A glutamate on a strand of the target, a class I SAM-dependent methyltransferase from Bacillales, stands out in this site: an acidic side chain beside a nonpolar patch of leucine, methionine and phenylalanine. Facing it is a 68-residue minibinder.

Target sequence: MNTGLKQQLRESYDKESKSRNGQETQTWKVEERRIFADLLLRDNKKSLLDLGAGPGRDSLFFHQEGLSTLSLDLSPEMVGLCREKGLAAEVMSFDSLVFADESFDAAWALNSLLHVPKSEILNVLEGIKRVLRPGGLFFMGVYGGLDSEGVWEGDSYDPKRFFSFFTNEDIQETVSSVFHIERFHVVPPEVIGGSSFQSLIYENSLAGGGRLGSRMWEWA

Starting binder: DDDSDEDRRQIRDAEQEIAQLERQIADLRARMAADGGTDEEERRLNRLEGPLRIQRPLLGLYIARLAQ

The predicted pose of the binder on its target:
Amino acid sequence: MNTGLKQQLRESYDKESKSRNGQETQTWKVEERRIFADLLLRDNKKSLLDLGAGPGRDSLFFHQEGLSTLSLDLSPEMVGLCREKGLAAEVMSFDSLVFADESFDAAWALNSLLHVPKSEILNVLEGIKRVLRPGGLFFMGVYGGLDSEGVWEGDSYDPKRFFSFFTNEDIQETVSSVFHIERFHVVPPEVIGGSSFQSLIYENSLAGGGRLGSRMWEWA
Amino acid sequence: DDDSDEDRRQIRDAEQEIAQLERQIADLRARMAADGGTDEEERRLNRLEGPLRIQRPLLGLYIARLAQ
């Protein structure tokens, strides 16, 4: 992401940090993080990188489940809120991860990668893949279901935020070029009151897809 | 320079935490080799490895910041 975009996003989220810290997590998001936590614990995963952690609600959840977490956010105000919760947290852009290869067992990105321009998403995904151990798990959850990109003129944040939205087919196609998809789930507009939400779990596989088939999950 | 002092302190703190975790892991692995390794010892080993897998990347980050 270019410097101007990062600066605008930082400003928007800094201004809204206290408000977002006070918001309750929606029921369907709680379900998605429970599913991921159960997979991580079953597979004896030990560490998790939270990409765009915001005020740290999900990081705190994973930490309380027994995982060792590191919260990353572009917003210093958000990192401050994470640290107030007792979480390890650092200011960092997820498009410029400064970690050694294969450092983490898992990554969690809820509503953060939708701020990445479509032309840059593959580079960001490759950077996430680089820092994950082989067999590491990656969750990505974003609003989508349409093909659109740009500053959302209806946004209540100031400055208004840039968004990228993928159709269900395009997001799967894009990410499967980097990761093996373990699960794809769509929360429909009727449940969330608007757009769709795309929930994806990926495996960092050396062989790129296993023996005979998809490990896709079906979840309603 | 204040930023450099903070980075040096973070490096020192991370190095101390890593050394402590590595000593505890080494002691535990020696015990497991002697007694064949119990389920409880395996769970304890996992609890020590998690923090190590956060502190090592953080150490790298702090060193990179200082070298800038």
């Amino acid at each position: 992401m270019n410097t101007g975009l990062k600066q605008q996003l930082r400003e928007s989220y800094d201004k809204e940090s206290k408000s977002r810290n006070g918001q309750e997590t929606q029921t369907w998001k709680v379900e998605e993080r429970r599913i991921f936590a159960d997979l991580l614990l079953r597979d004896n995963k030990k560490s998790l990188l939270d990409l765009g952690a915001g005020p740290g609600r999900d990081s705190l959840f994973f930490h309380q489940e027994g995982l060792s977490t590191l919260s990353l956010d572009l917003s210093p105000e958000m990192v401050g809120l994470c640290r107030e919760k007792g979480l390890a947290a650092e200011v960092m852009s997820f498009d410029s991860l400064v970690f050694a290869d294969e450092s983490f067992d898992a990554a969690w990105a809820l509503n953060s990668l939708l701020h990445v321009p479509k032309s840059e998403i593959l580079n960001v995904l490759e950077g996430i893949k680089r820092v994950l151990r082989p067999g590491g798990l990656f969750f990505m959850g974003v609003y989508g279901g349409l093909d659109s990109e740009g500053v959302w003129e209806g946004d209540s944040y100031d400055p208004k935020r840039f968004f990228s939205f993928f159709t269900n087919e395009d997001i799967q196609e894009t990410v499967s070029s980097v990761f093996h998809i373990e699960r794809f789930h769509v929360v429909p507009p009727e449940v969330i009151g608007g757009s769709s939400f795309q929930s994806l779990i990926y495996e960092n596989s050396l062989a790129g897809g296993g023996r005979l088939g998809s490990r896709m999950w079906e979840w309603a | 320079d204040d930023d450099s002092d903070e980075d040096r302190r973070q490096i020192r703190d991370a190095e101390q935490e890593i050394a402590q975790l590595e000593r505890q892991i080494a002691d535990l692995r020696a015990r497991m080799a002697a007694d064949g390794g119990t389920d409880e010892e395996e769970r304890r080993l996992n609890r020590l490895e998690g923090p190590l897998r956060i502190q090592r990347p953080l150490l790298g980050l702090y060193i990179a910041r200082l070298a800038q």

Every structure and binding effect here is a model's informed guess, computed rather than measured.

At the start, the binder meets the target through its second helix. Binder Ile54, Pro57, Leu58 and Leu61 cover the nonpolar patch, while its Tyr62 and Arg65 engage that glutamate, target Glu90. Earlier turns of the helix pass the target's Lys46, Ser68 and Asp105. Each variant makes one or more swaps in the current lead, the best design so far, and is compared with it.

## Variant 1: P57Q+L58K

Suppose we introduce P57Q+L58K. What happens to binding?

Prediction: Binding is expected to fall sharply.

In the starting binder, Pro57 rests against target Phe99, Ser103 and Phe104, and Leu58 against target Leu70 and Glu90. The variant cannot be placed reliably on the target, so its contacts are unknown. Burying polar groups on this largely nonpolar patch is probably costly, but we cannot divide the blame between the swaps.

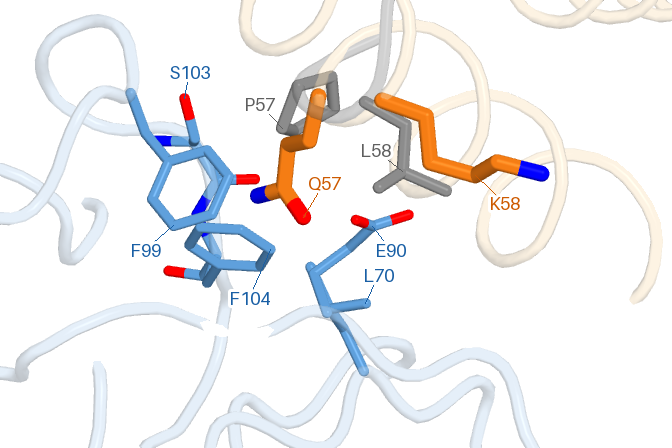
P57Q+L58K laid onto the earlier design's pose, with old side chains in gray, new ones in orange, and target Leu70, Glu90, Phe99, Ser103 and Phe104 in blue. In every panel, a dashed line is a polar contact in that particular model; some don't hold up in repeat predictions, and the text doesn't count them.

## Variant 2: P57A

Would P57A disrupt binding to the target?

Prediction: Yes, modelled binding weakens.

Binder Ala57 still touches target Phe99 and Phe104 but no longer reaches Ser103. Binder Ile54 also loses touch with target Ser47 and Leu70. In this setting, the smaller side chain seems to leave a looser fit.

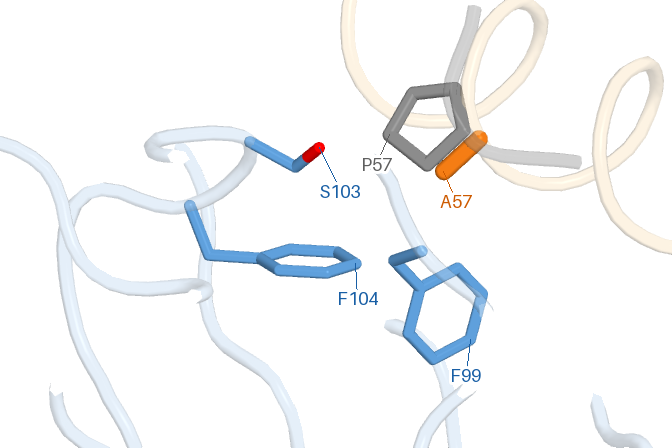
P57A with target Phe99, Ser103 and Phe104.

## Variant 3: R53I

Can you tell whether R53I damages the interface?

Prediction: Yes, predicted binding suffers badly.

Binder Arg53 has mixed surroundings: it forms a salt bridge with target Asp105, yet lies near the positive Lys46 and against the positive Arg133. Ile53 instead leans on target Lys46 and Ser47, and binder Ile54 loses its contact with that serine. Perhaps, with the rest of the helix unchanged, isoleucine does not fit well enough to repay the lost salt bridge.

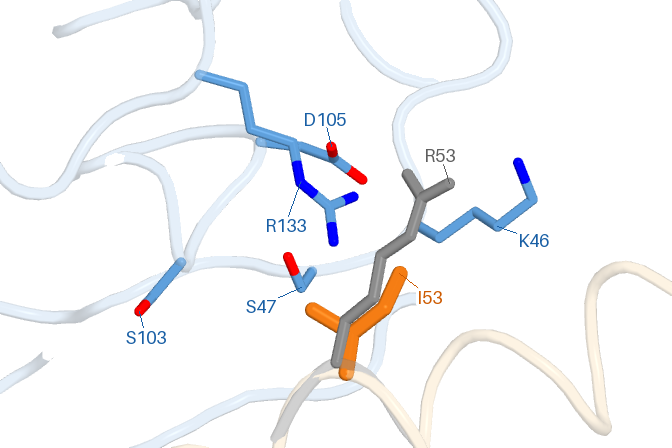
R53I with target Lys46, Ser47, Asp105 and Arg133.

## Variant 4: Q20I+R53I

Does the Q20I+R53I variant enhance binding?

Prediction: No, it greatly reduces computed binding.

Binder position 20, on the first helix, has no lasting target contact as either residue. Binder Ile53 again trades the salt bridge for contact with target Lys46 and Ser47. Binder Glu49 also stops resting on target Lys46, and binder Arg65 loses its hydrogen bond to the backbone of target Val91. Q20I offers no evident rescue.

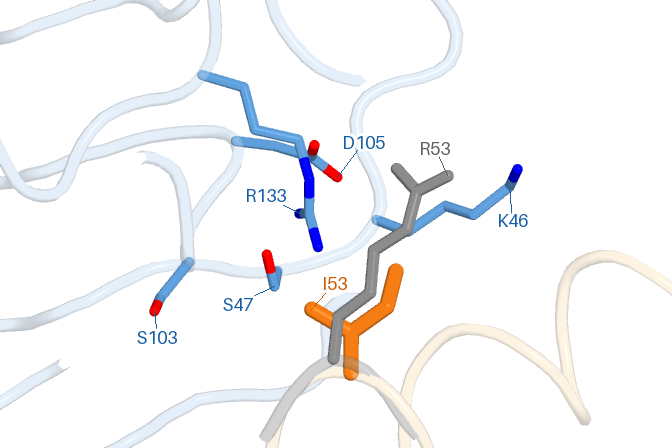
R53I among target Lys46, Ser47, Ser103, Asp105 and Arg133.

## Variant 5: G50H

If we make G50H, what happens to binding?

Prediction: Binding is expected to decrease.

Binder Gly50 hydrogen-bonds through its backbone to target Ser68. His50 keeps that bond, adds others to target Ser68 and the Gly66 backbone, and touches target Leu67. Binder Arg53 and Leu61 gain contacts too. However, target Lys46 loses its packing with binder Asn46 and Glu49, and its salt bridge to the latter. Making room for the ring may cost more than the new contacts return.

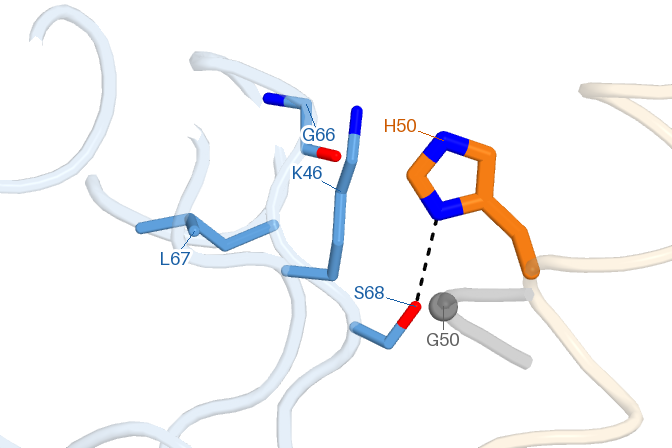
G50H with target Lys46, Gly66, Leu67 and Ser68.

## Variant 6: R53I+P57A

Would R53I+P57A disrupt binding?

Prediction: No, it enhances modelled binding, and this variant becomes the current lead.

Binder Ile53 gives up the salt bridge to target Asp105, but sheds the nearby like charges and settles against target Ser47 and Arg133. Binder Ala57 keeps target Phe99 and Phe104 while losing Ser103, and binder Ile54 again lets go of target Ser47.

Each swap was harmful alone, so the gain belongs to the pair. The positions are a helical turn apart, and proline cannot donate the backbone hydrogen bond that would normally link them. Alanine may allow a more regular helix that seats the isoleucine better.

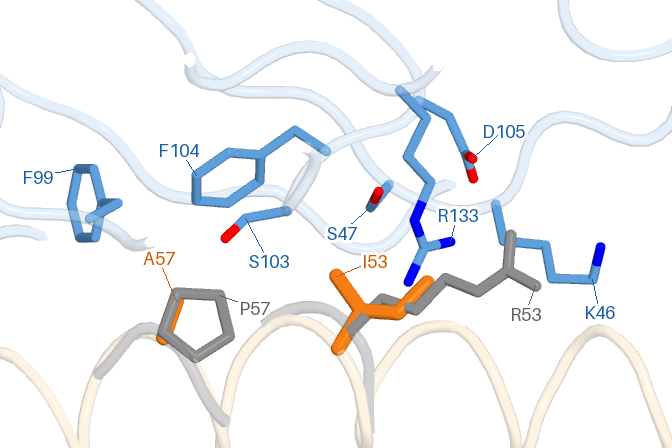
R53I+P57A with target Ser47, Phe99, Phe104, Asp105 and Arg133.

## Variant 7: N46S

Can you tell whether N46S harms the interface?

Prediction: No harm is expected, and binding likely holds.

Binder Asn46 lies against target Lys46, and the smaller serine does the same, which suggests a tolerant contact. With no clear gain, the current lead keeps asparagine.

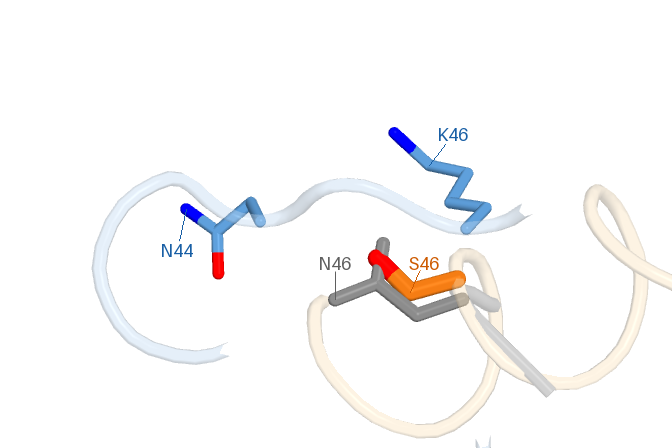
N46S with target Asn44 and Lys46.

## Variant 8: L58I+Y62S

Does L58I+Y62S strengthen binding?

Prediction: No, computed binding drops steeply.

Binder Leu58 sits against target Leu70 and Glu90, whereas isoleucine, branched nearer the backbone, only grazes them and Ala88. Binder Tyr62 both touches and hydrogen-bonds to target Glu90, while the short serine makes no lasting contact. Binder Arg65 also loses its bond to the target's Val91 backbone, and binder Ile53 its contact with target Arg133. A loosened hold around the glutamate is a plausible cause, though neither swap is tested alone.

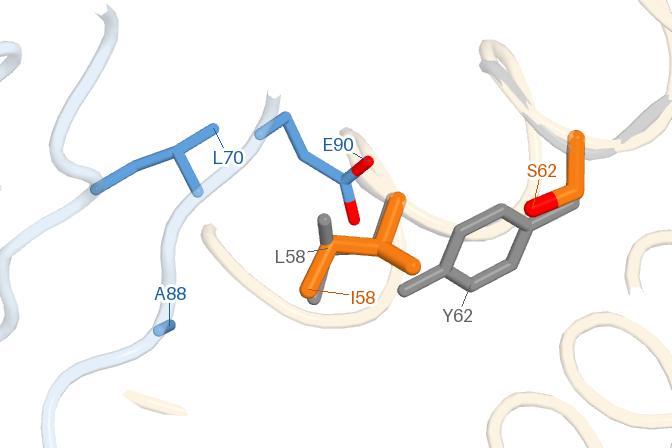
L58I+Y62S with target Leu70, Ala88 and Glu90.

## Variant 9: G50H

Suppose G50H goes into the lead that now carries R53I+P57A. What happens to binding?

Prediction: Binding is expected to decrease greatly.

Binder Gly50 now only brushes target Lys46 and Ser68, yet with histidine there the model finds no dependable arrangement of the complex. A glycine with little contact may still matter because it lets the helix approach closely.

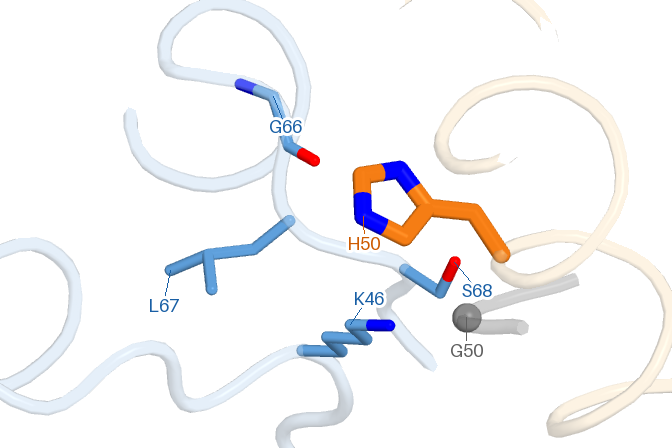
G50H beside target Lys46, Gly66, Leu67 and Ser68.

## Variant 10: P51Q

Would P51Q disrupt binding to the target?

Prediction: No, predicted binding improves, and P51Q joins the current lead.

Binder Pro51 scarcely reaches target Ser68, while Gln51 hydrogen-bonds to it through the binder's backbone. A turn earlier, binder Arg47 gains its own backbone bond to that serine and comes to rest on target Gly66. Replacing proline frees a backbone NH, so the benefit may owe more to removing the ring than to glutamine's side chain.

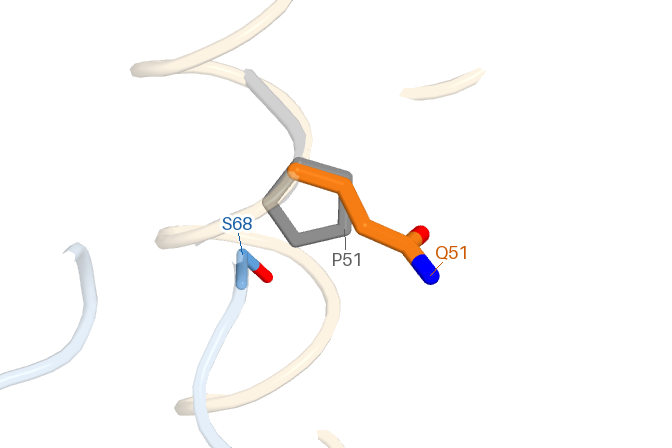
P51Q with target Ser68.

## Variant 11: D7L

Could you say whether D7L damages the interface?

Prediction: No, it is expected to benefit binding, and D7L is carried forward.

Binder position 7 lies on the first helix, and neither aspartate nor leucine keeps any contact with the target there. Leucine generally favors helices more than aspartate does, so an effect on the binder's own fold is conceivable, but the contacts do not explain the gain.

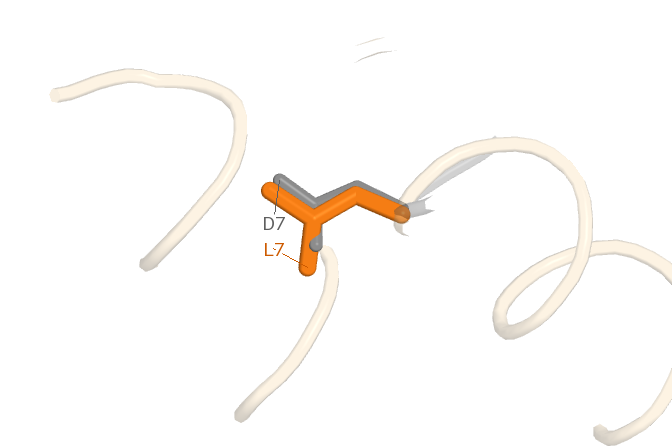
D7L, with no target residue near enough to be drawn.

## Variant 12: Q10K+L28V

Does the Q10K+L28V variant enhance binding?

Prediction: No, modelled binding is essentially unaltered.

Both swaps are on the binder's first helix. Gln10 has no regular partner on the target, and Lys10 brings a positive charge near target Arg83, with no evident penalty. Binder position 28 stays out of the interface either way. Neither swap is kept.

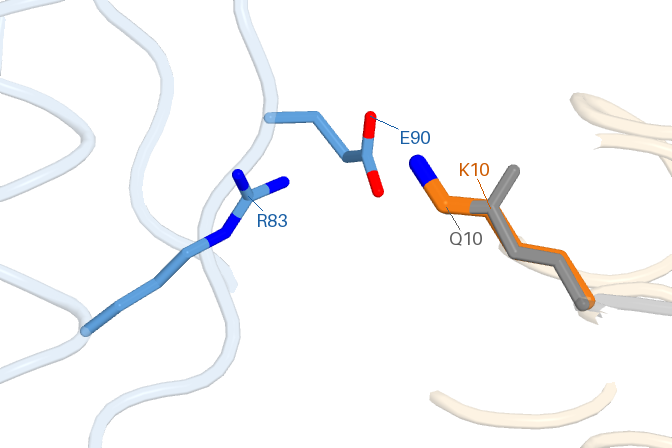
Q10K with target Arg83 and Glu90.

## Variant 13: Q10K

Now take Q10K by itself. What happens to binding?

Prediction: Computed binding stays about where it is.

Binder Lys10 again approaches target Arg83. A flexible lysine can probably keep its charge in water, softening the repulsion. This also suggests that L28V hides no sizeable effect in the previous variant.

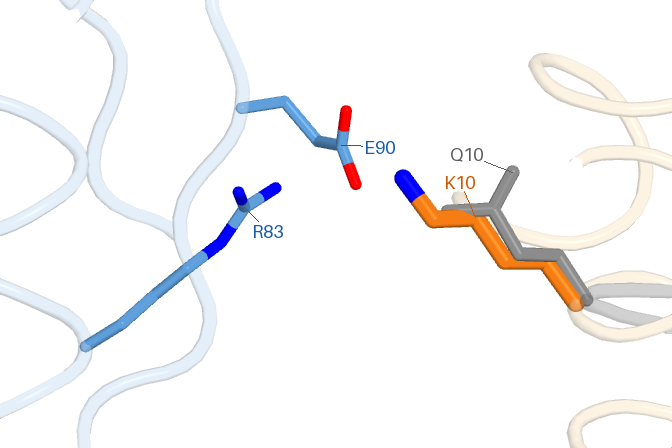
Q10K shown with target Arg83 and Glu90.

## Variant 14: M32I+N46S

Would M32I+N46S disrupt binding?

Prediction: No, predicted binding looks undisturbed.

Binder position 32, on the first helix, has no persistent target contact before or after. In the current lead, binder Asn46 hydrogen-bonds to target Asn44 as well as touching target Lys46. Serine retains only the lysine contact, so that hydrogen bond appears dispensable. The lead is unchanged.

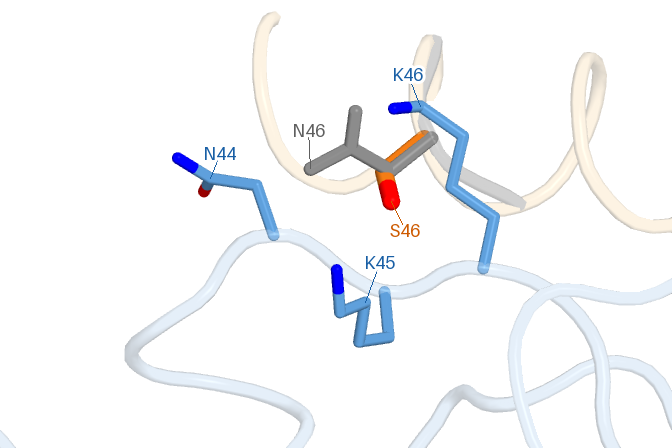
N46S with target Asn44, Lys45 and Lys46.

## Variant 15: G50S

Can you tell whether G50S damages the interface?

Prediction: Yes, binding is expected to suffer severely.

Binder Gly50 skims target Lys46, Ser47 and Ser68. Serine presses against target Lys46 and Ser68 and hydrogen-bonds to the latter. Meanwhile, binder Arg47 loses its backbone bond to target Ser68, and binder Ile54 parts from target Leu70. Even a small side chain seems to act as a wedge here.

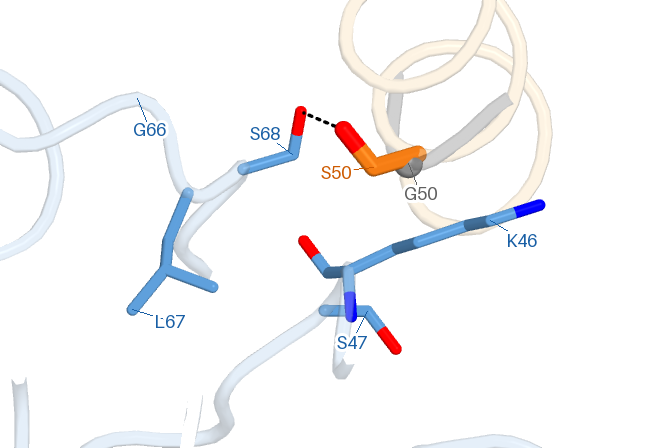
G50S with target Lys46, Ser47, Gly66, Leu67 and Ser68.

## Variant 16: G50M

Does G50M improve binding to the target?

Prediction: No, it sharply reduces modelled binding.

Where glycine makes only glancing contact, binder Met50 lies across target Ser68, Thr69, Leu70 and Phe104, and the binder shifts. New contacts appear, including a salt bridge from binder Glu42 to target Lys46. But binder Glu49 loses its salt bridge and packing with that lysine, and binder Asn46 its bond to target Asn44. Methionine apparently finds room only by forcing a less favorable pose.

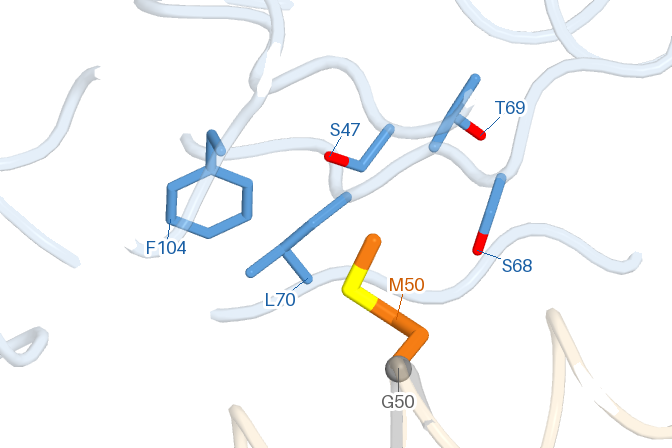
G50M, with the old binder laid onto the new pose, beside target Ser47, Ser68, Thr69, Leu70 and Phe104.

## Variant 17: Q10K+R31E

Suppose we introduce Q10K+R31E. What happens to binding?

Prediction: Binding is expected to stay roughly level.

Binder Lys10 once more sits near target Arg83. R31E reverses a charge on the binder's first helix, where neither side chain engages the target, which may be why little changes. Neither swap is kept.

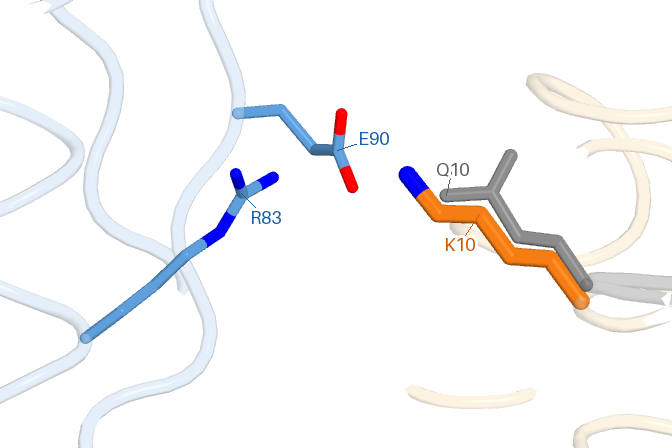
Q10K alongside target Arg83 and Glu90.

## What the target asks of a binder

The best design overall is variant 11, carrying D7L+P51Q+R53I+P57A. It is predicted to bind far better than the start, and its interface is modelled with confidence.

Final binder: DDDSDELRRQIRDAEQEIAQLERQIADLRARMAADGGTDEEERRLNRLEGQLIIQRALLGLYIARLAQ

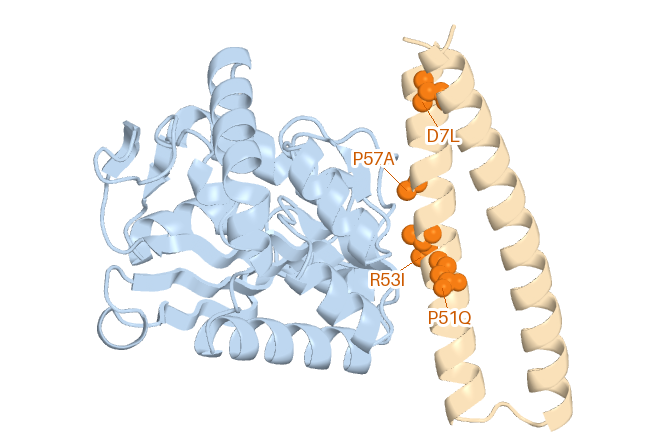
The whole final complex, with the target in pale blue, the binder in pale orange and the side chains that differ from the start as orange spheres.

The predictions favor a helix with a nonpolar middle. Binder Ile54, Ala57, Leu58 and Leu61 cover the target's Leu70, Met92, Val98, Phe99 and Phe104. At one end, binder Tyr62 offers a hydrogen bond and Arg65 a salt bridge to target Glu90. At the other, acidic binder Glu49 pairs with target Lys46. Binder positions 49, 54, 61 and 65 are never swapped, so their roles rest on modelled contacts alone.

Near target Ser68, the predictions favor a close backbone approach, with glycine at binder position 50 and glutamine over proline at 51. They favor binder Ile53 and Ala57 together, though neither alone. The first helix is mostly indifferent to the swaps tried, apart from an unexplained preference for Leu7.

The predictions argue against the polar pair P57Q+L58K on the nonpolar patch, against L58I+Y62S beside the target's glutamate, and against every side chain tried at binder position 50, where added contacts come at the expense of those the neighbors already make.